Binder design against a DNA mismatch repair protein MutS-like N-terminal domain-containing protein

Target sequence: MKIDEKLDLLNQYQGILLFREGLFLRAYNQSAYILNEILGQQLKLKFYQAAGARNQWIVKCGFPANKINERLPGAALTSFGYRIAGDFDLTDYGQWFGRRCLEENEMNEMAKADSESLLTTSRRRRSSRCI

Starting minibinder: QYPYVLFAENPRTFSIMMDAVSEVLRERRERGLGADGFFEELTERYIRLLERQGYPDAAERVRRAARNQ

Predicted complex (target, then binder):
């Protein structure tokens, strides 16, 4: 399933969607927010721009698929992975997402500037000059 | 100074808010803008997109929250 198709499903679903990707189940966007900020799953988050989705900012996290019953008992099986219906409190999601995307974007711009500087100004520092 | 005005009540309005984030960040990068004024611009973009996408009641709730900050 392509990333834009996953986002289309997320735009229509109330709850958590989990997508089977190899050995992992992946959660995107509001599903990643719910897992970490509401359900306390402590999964590593990645904020990035998806080339397959017109460079939109997205967030993802995941866990091994064989942990589904341990982490999320009662998840319903689907053709693409799992789902959990629910009316989760997403009041803070927009501010959380906007802040994190802004922070990630700023870090990417600083890393790009540093890399360009290193390519143009690489010099060894000489040992001491006494003042 | 980051008010709780960026909220959505259903999956479609969350998608619109996500689009607003992507649009504003792309445009500010093209203009060489930093972080100053980001959330103000994001809020205005989100309201505009909600209206254009057929969610005028949601747009008014966001606008009202922004005025009360």
């Amino acid at each position: 399933m392509k990333i834009d198709e996953k986002l289309d499903l997320l735009n229509q679903y109330q709850g958590i969607l989990l997508f089977r990707e190899g050995l992992f189940l992946r959660a995107y966007n509001q599903s990643a927010y719910i897992l970490n900020e509401i359900l306390g799953q402590q999964l590593k988050l990645k904020f990035y721009q998806a080339a397959g989705a017109r460079n939109q900012w997205i967030v993802k996290c995941g866990f091994p698929a064989n942990k589904i019953n341990e982490r999320l008992p009662g998840a319903a099986l689907t053709s693409f992975g799992y789902r959990i219906a629910g009316d989760f409190d997403l009041t803070d999601y927009g501010q959380w997402f906007g802040r994190r995307c802004l922070e990630e974007n700023e870090m990417n711009e600083m890393a790009k500037a540093d890399s360009e500087s290193l390519l143009t100004t690489s010099r060894r520092r000489r040992s001491s000059r006494c003042i | 100074q980051y008010p709780y005005v960026l909220f959505a009540e259903n999956p479609r309005t969350f998608s619109i808010m996500m689009d607003a984030v992507s649009e504003v960040l792309r445009e500010r990068r093209e203009r060489g803008l930093g972080a100053d004024g980001f959330f103000e611009e994001l809020t205005e973009r989100y309201i505009r997109l909600l209206e254009r996408q057929g969610y005028p009641d949601a747009a008014e709730r966001v606008r009202r929250a922004a005025r009360n900050q």

All structures and outcomes here come from computer prediction, not from an assay.

1. Q: Could M to Q at position 17 and R to Y at position 29 cost the starting binder some predicted grip on the target? A: Yes, the modelled grip loosens. In the binder's first helix, M17 packs against target Y93 and G94, while R29 hydrogen-bonds to target N105 and forms a salt bridge with E109. Glutamine is more polar than methionine, and tyrosine has no positive charge to offer E109. Either mutation could be responsible, and the variant cannot be placed reliably. The starting design remains the running best.

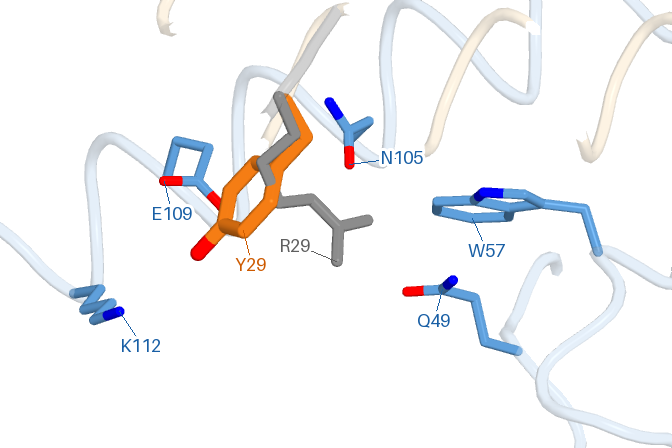
R to Y at position 29, overlaid on the earlier pose near target N105 and E109, with the old side chain gray, the new one orange and target residues blue. Dashes in these pictures mark polar contacts in a single prediction; the discussion ignores those that don't recur across predictions.

2. Q: Is predicted binding lost with L to I at position 6 and P to E at position 11? A: Yes, it declines. The binder's L6, in a loop, rests on target G94, and its P11, in the first helix, lies against target N11, Q12, Y13 and Q14. Replacing a compact nonpolar ring with a charged side chain may suit that patch poorly, but there is no dependable pose to check. Neither mutation is kept.

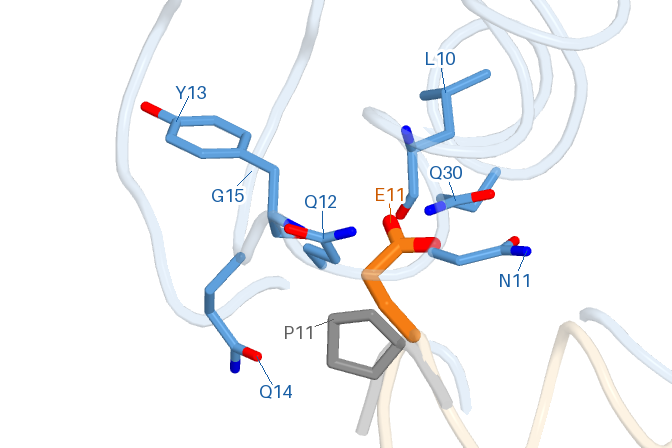
P to E at position 11, overlaid on the earlier pose beside target N11, Q12, Y13 and Q14.

3. Q: Are L to A at position 6 and R to Y at position 12 bad news for predicted binding? A: Yes, it suffers. The binder's L6 covers target G94, whereas its R12 only grazes target N11. Alanine offers less surface and tyrosine removes a charge, but the variant's placement is too uncertain to show which matters. Both are dropped.

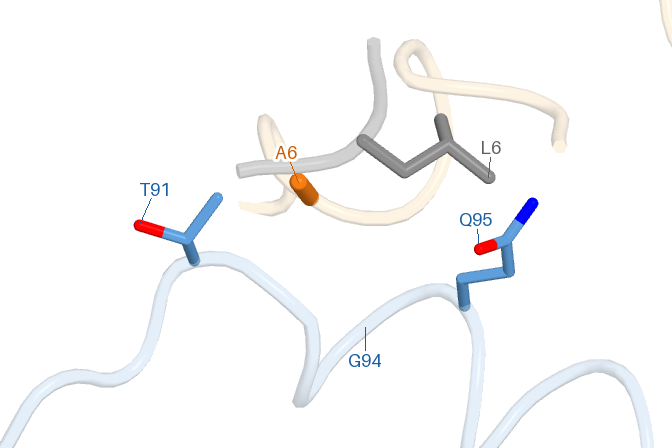
L to A at position 6, near target T91, G94 and Q95.

4. Q: Would P to Q at position 11 and F to Y at position 38 be expected to mature affinity? A: No, predicted affinity erodes, and no trustworthy pose emerges. The binder's P11 sits on the target loop around Y13, and F38, in its second helix, lies on target G98 and L102. Both mutations add polar groups where nonpolar side chains were packing, which may be the cost. The running best is unchanged.

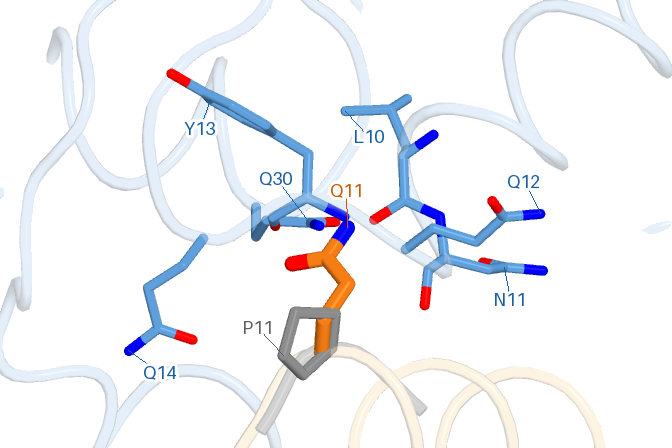
P to Q at position 11, overlaid on the earlier pose beside target N11, Q12, Y13 and Q14.

5. Q: Could F to L at position 39 weaken the predicted grip? A: Yes, it loosens, and this mutation acts alone. The binder's F39, in the second helix, packs against target G98 and R99. Glycine leaves the target's helix backbone exposed, and a broad ring plausibly covers it better than leucine can. The variant has no reliable pose, and F39 stays.

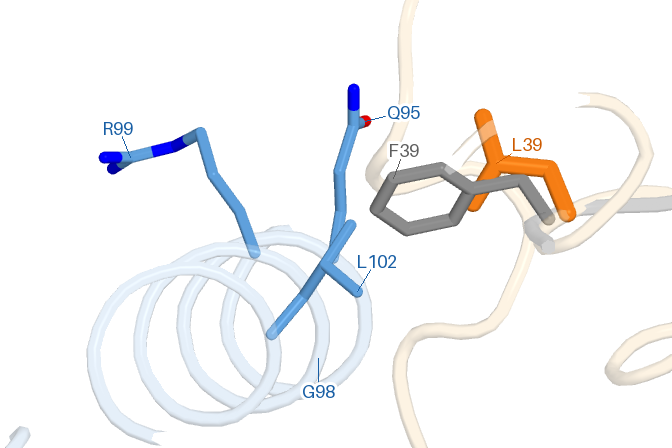
F to L at position 39, overlaid on the earlier pose near target G98 and R99.

6. Q: Is modelled binding lost with Y to H at position 2 and S to Y at position 15? A: Yes, it falls. The binder's Y2 hydrogen-bonds to target Q95 through its backbone, which histidine could also do. Its S15 touches and hydrogen-bonds to target N11, where a bulky tyrosine might fit poorly. With the variant's position unresolved, that remains a guess. Both are discarded.

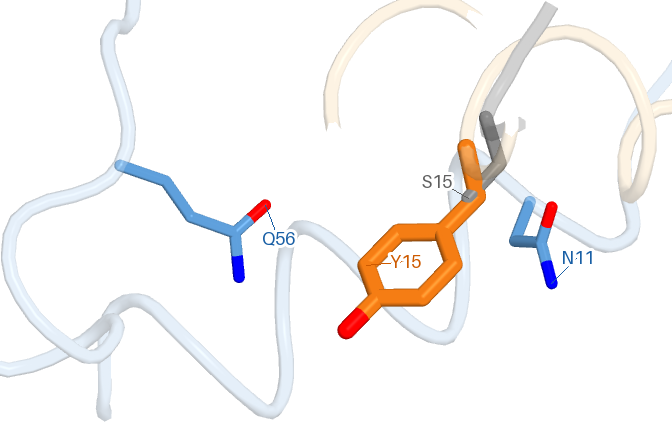
S to Y at position 15, near target N11 and Q56.

7. Q: Is M to L at position 18 bad news for predicted binding? A: No, good news: it rises. In the binder's first helix, M18 packs against target N29, Y93 and F97, and L18 keeps N29 and F97 but gives up Y93. The contacts alone don't explain the gain, though a shorter, less flexible side chain may settle more easily here. This variant becomes the running best.

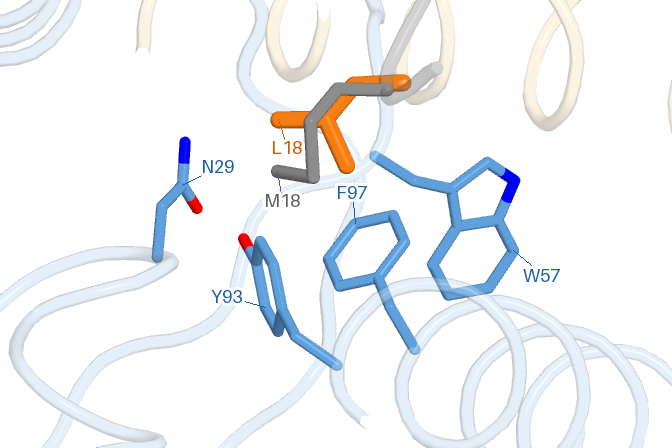
M to L at position 18, among target N29, Y93 and F97.

8. Q: Would V to D at position 5 and L to R at position 25 count as affinity-maturing in the prediction? A: No, computed affinity erodes sharply. The binder's V5 has no lasting contact with the target, but its L25 nestles against target W57, C101 and L102. A charge in that hydrophobic patch is the likelier culprit, although the mutations come together and yield no credible pose. Neither is carried forward.

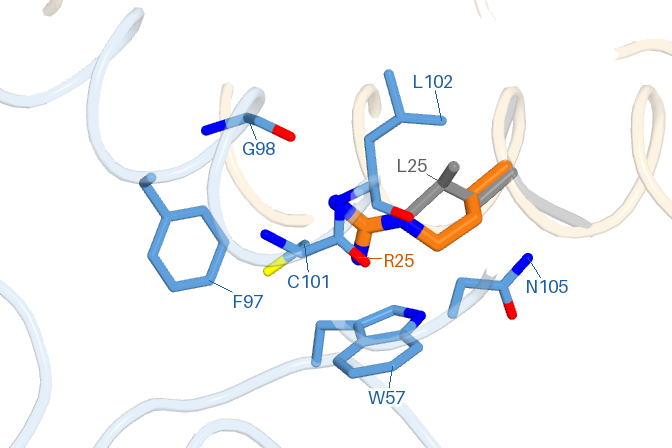
L to R at position 25, overlaid on the earlier pose near target W57, C101 and L102.

9. Q: Could L to F at position 6 and D to Y at position 19 cost the binder some predicted grip? A: Yes, a great deal of it. The binder's L6 lies on target G94, and its D19 just brushes target Q56. Both mutations add aromatic bulk, but the variant cannot be placed with confidence, so the cause is unclear. The running best stands.

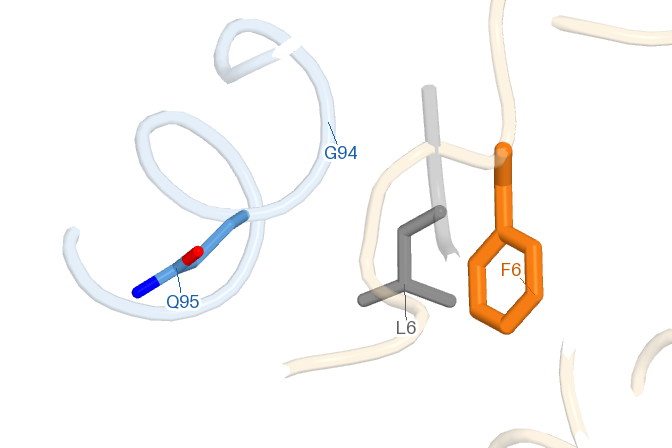
L to F at position 6, near target G94 and Q95.

10. Q: Is predicted binding lost with L to N at position 18 and A to P at position 35? A: No, it's gained, and by a wide margin. The binder's N18 gives up leucine's contact with target N29, keeps F97, and both packs against and hydrogen-bonds to Y93. In the loop between the binder's first two helices, A35 hardly reaches target L102 and E106, whereas P35 rests on both. The binder's F14 also picks up target Q30. A well-placed amide and a stiffer loop could each help, and the credit cannot be divided. Both mutations enter the running best.

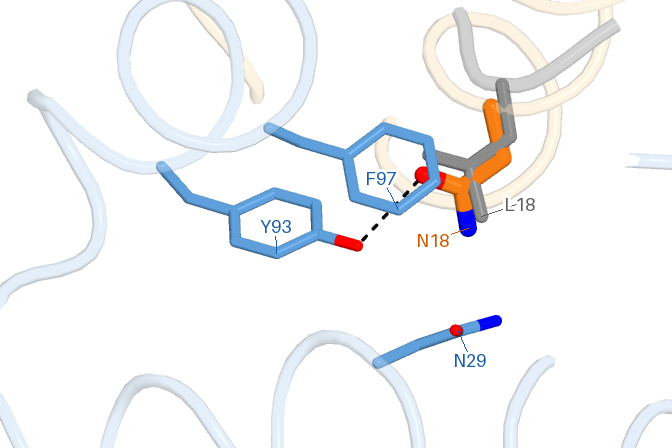
L to N at position 18, among target N29, Y93 and F97.

11. Q: Are V to A at position 5 and L to E at position 25 bad news for modelled binding? A: Yes, it suffers badly, and the pose becomes unreliable. The binder's V5 makes no steady contact, while its L25 now touches target N105 as well as W57, C101 and L102. Either sign of charge at position 25 has now accompanied a large drop, suggesting a need for a nonpolar side chain, though position 5 changes both times. Both mutations are dropped.

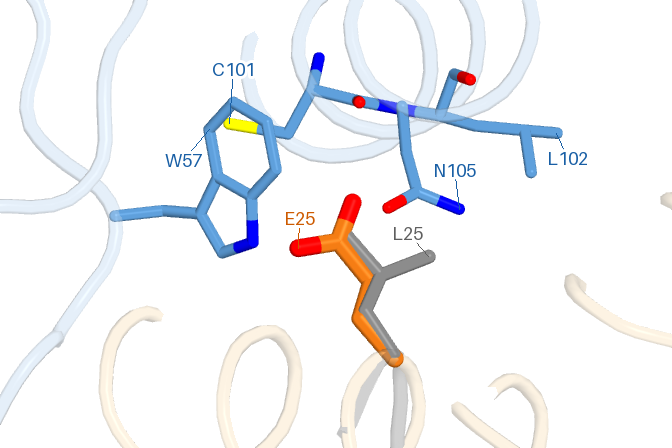
L to E at position 25, overlaid on the earlier pose near target W57, C101, L102 and N105.

12. Q: Would Y to R at position 2 and L to F at position 25 be expected to mature affinity? A: No, predicted affinity falls steeply. The binder's position 2 trades packing on target Q95 for a salt bridge with D92. Its F25 touches the same residues as leucine, but its V21 loses target G98. The larger ring may prop the helix away from the target, so size could matter as well as hydrophobicity, though the arginine may contribute. Neither is kept.

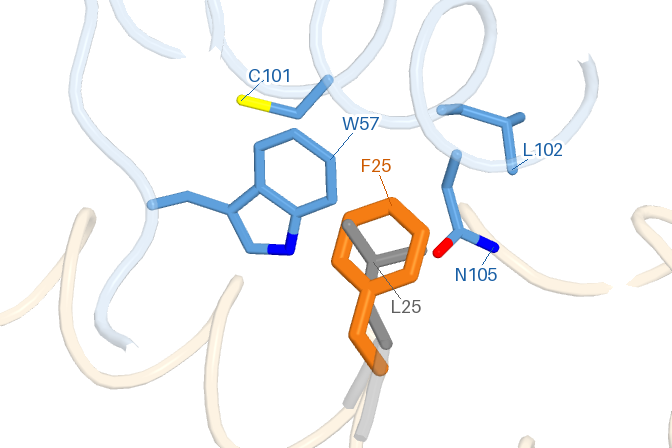
L to F at position 25, against target W57, C101, L102 and N105.

13. Q: Could L to R at position 6 and P to L at position 11 loosen the predicted grip? A: No, it stays about as before. The binder's R6 lets go of target G94, and its L11 keeps target N11, Q12 and Y13 but not Q14. The binder's F14 also loses target Q30, and S15 stops packing on target N11. These contacts appear dispensable here, so the earlier declines involving positions 6 and 11 do not establish a need for leucine or proline. The running best keeps L6 and P11.

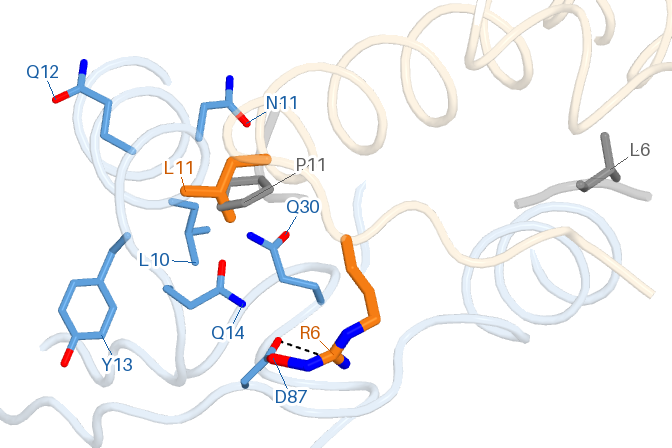
P to L at position 11 and L to R at position 6, with target N11, Q12, Y13, Q14 and D87.

14. Q: Is computed binding lost with F to A at position 14 and N to Q at position 68? A: No, it's gained, and the gain is large. The binder's F14 packs against target Q30 and L90, whereas A14 meets Y93 instead. The binder's A8 also reaches Y93, while P11 loses target Q12. Removing the ring may let the binder settle closer around Y93. Position 68, in the third helix, has no stable target contact before or after, so alanine is the likelier cause, although it is not tested alone. Both mutations join the running best.

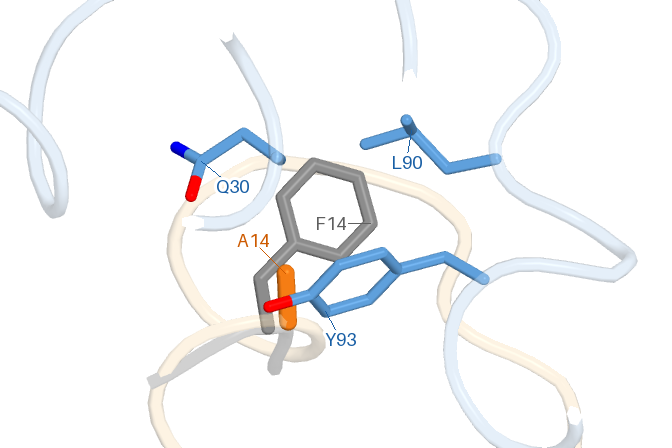
F to A at position 14, near target Q30, L90 and Y93.

15. Q: Are S to H at position 15 and S to R at position 22 bad news for predicted binding? A: Yes, it suffers. The binder's H15 keeps serine's contacts with target N11. Its R22 swaps a hydrogen bond to the backbone of target W57 for one to the backbone of R54, and packs against N55 and Q56. That brings its positive charge close to R54's, which may be unfavorable. The binder's F7 and V21 also lose target T91 and G98, respectively. Both serines stay.

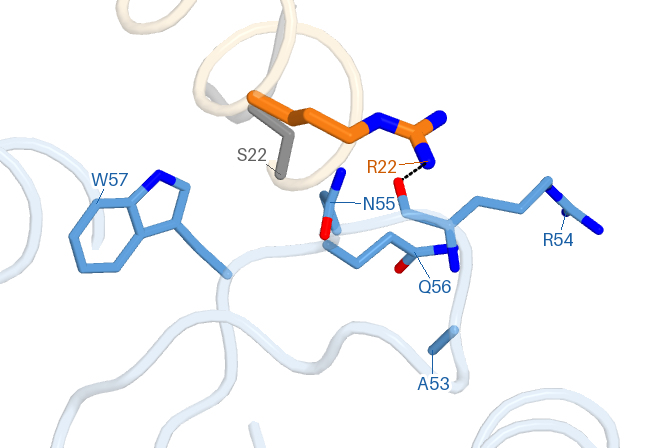
S to R at position 22, near target R54, N55, Q56 and W57.

16. Q: Would Y to F at position 2 and S to D at position 15 mature affinity in the prediction? A: No, computed affinity stays roughly flat. The binder's F2 lacks the backbone hydrogen bond to target Q95, and its A8 slips off target Y93. Its D15 still touches and hydrogen-bonds to target N11, so another small polar residue seems able to do serine's job. The running best is unchanged.

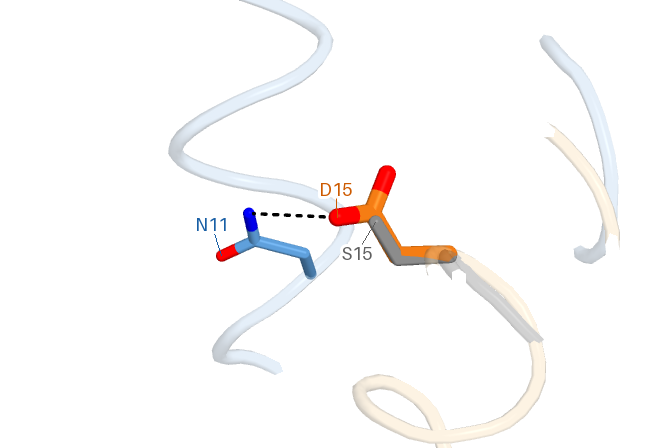
S to D at position 15, beside target N11.

17. Q: Could Y to L at position 4 and V to L at position 21 cost the binder some modelled grip? A: Yes, it loosens greatly. The binder's position 4 merely shifts from grazing target Q95 to grazing D92. Its L21 meets target F97, G98 and C101, just as valine does. The binder's L6 gains a backbone-to-backbone hydrogen bond with target G94, while A8 loses Y93. These contacts don't clearly explain so large a drop, though leucine may be too long for a snug site. Both mutations are discarded.

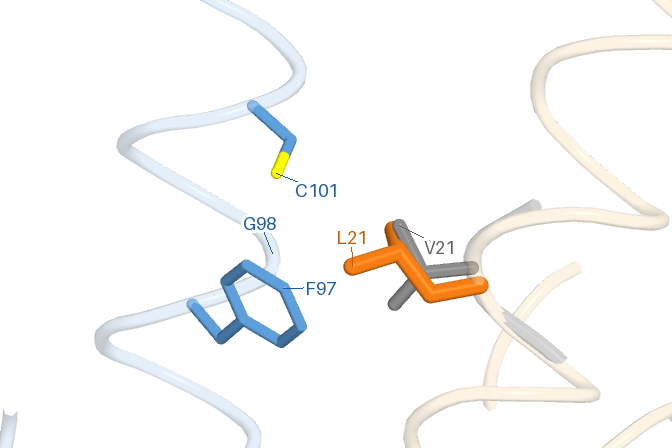
V to L at position 21, against target F97, G98 and C101.

18. Q: Is predicted binding lost with V to M at position 21 and F to L at position 39? A: Yes, it declines heavily, leaving no dependable pose. The binder's V21 and F39 both pack on target G98. Leucine at position 39 is already unfavorable alone in trial 5, so methionine's share is unknown, but the result fits limited room at position 21. Neither mutation is kept.

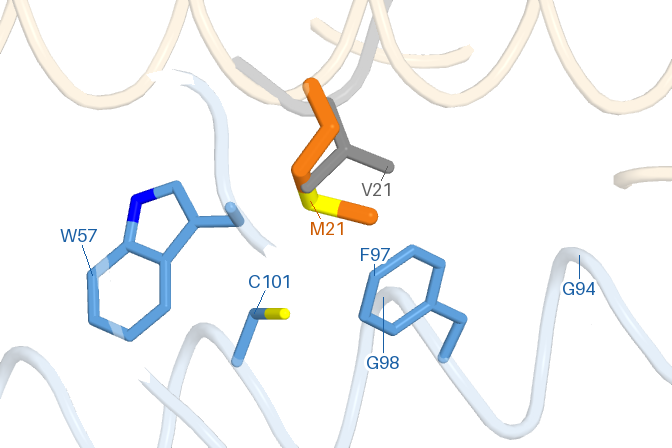
V to M at position 21, near target F97, G98 and C101.

19. Q: Is Y to E at position 2 bad news for predicted binding? A: No, it's neutral news. The binder's Y2 offers target Q95 a backbone hydrogen bond, while E2 hydrogen-bonds to Q95, packs against it and forms a salt bridge with R99. The binder's Y4 also gains packing and a hydrogen bond with target D92. These additions bring no clear benefit, perhaps because water competes for polar groups near the end of the chain. The running best keeps Y2.

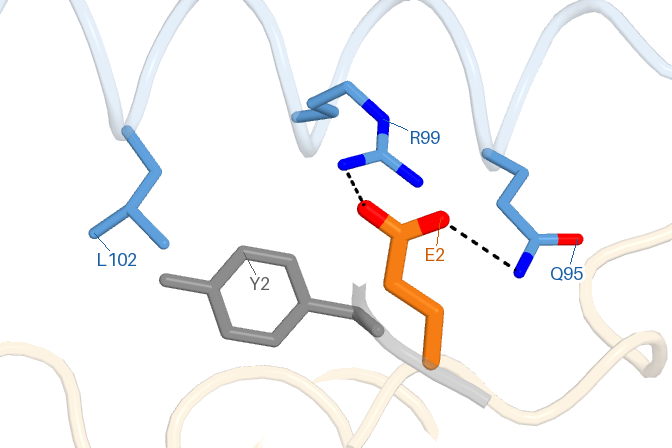
Y to E at position 2, near target Q95 and R99.

The overall best design comes from trial 14 and has a confidently modelled interface, with predicted binding far better than at the start. It carries F to A at position 14, M to N at position 18, A to P at position 35 and N to Q at position 68.

Final sequence: QYPYVLFAENPRTASIMNDAVSEVLRERRERGLGPDGFFEELTERYIRLLERQGYPDAAERVRRAARQQ

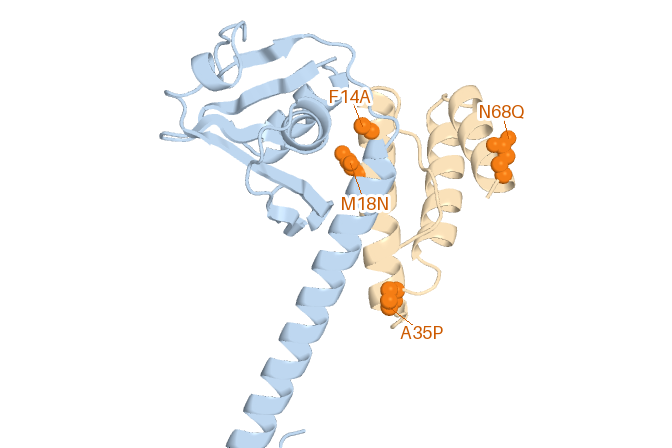
The whole final complex, with the target pale blue, the binder pale orange and side chains that differ from the start as orange spheres.

The predictions favor a close fit along the target helix containing Y93, F97, G98, C101 and L102. The binder's V21 and L25 supply modestly sized hydrophobic side chains, while F38 and F39 lay aromatic rings over target G98 and its neighbors. Around target Y93, the favored binder residues are a small A14 and a hydrogen-bonding N18, and P35 adds packing on target L102 and E106. Each of these three arrives in a paired mutation, so its own contribution is uncertain.

Polar contacts complete the modelled interface. The binder's position 15 pairs with target N11 as serine or aspartate, S22 meets the backbone of target W57, and R29 reaches target N105 and E109. Binder positions 2, 6 and 11 tolerate some substitutions without clear gain.

The predictions argue most directly against leucine at binder position 39. On the weaker evidence of paired mutations, they also disfavor charge or extra bulk at position 25, longer side chains at position 21, and a positive charge at position 22 near target R54. Overall, they favor side chains that fit the available space over those that merely add contacts.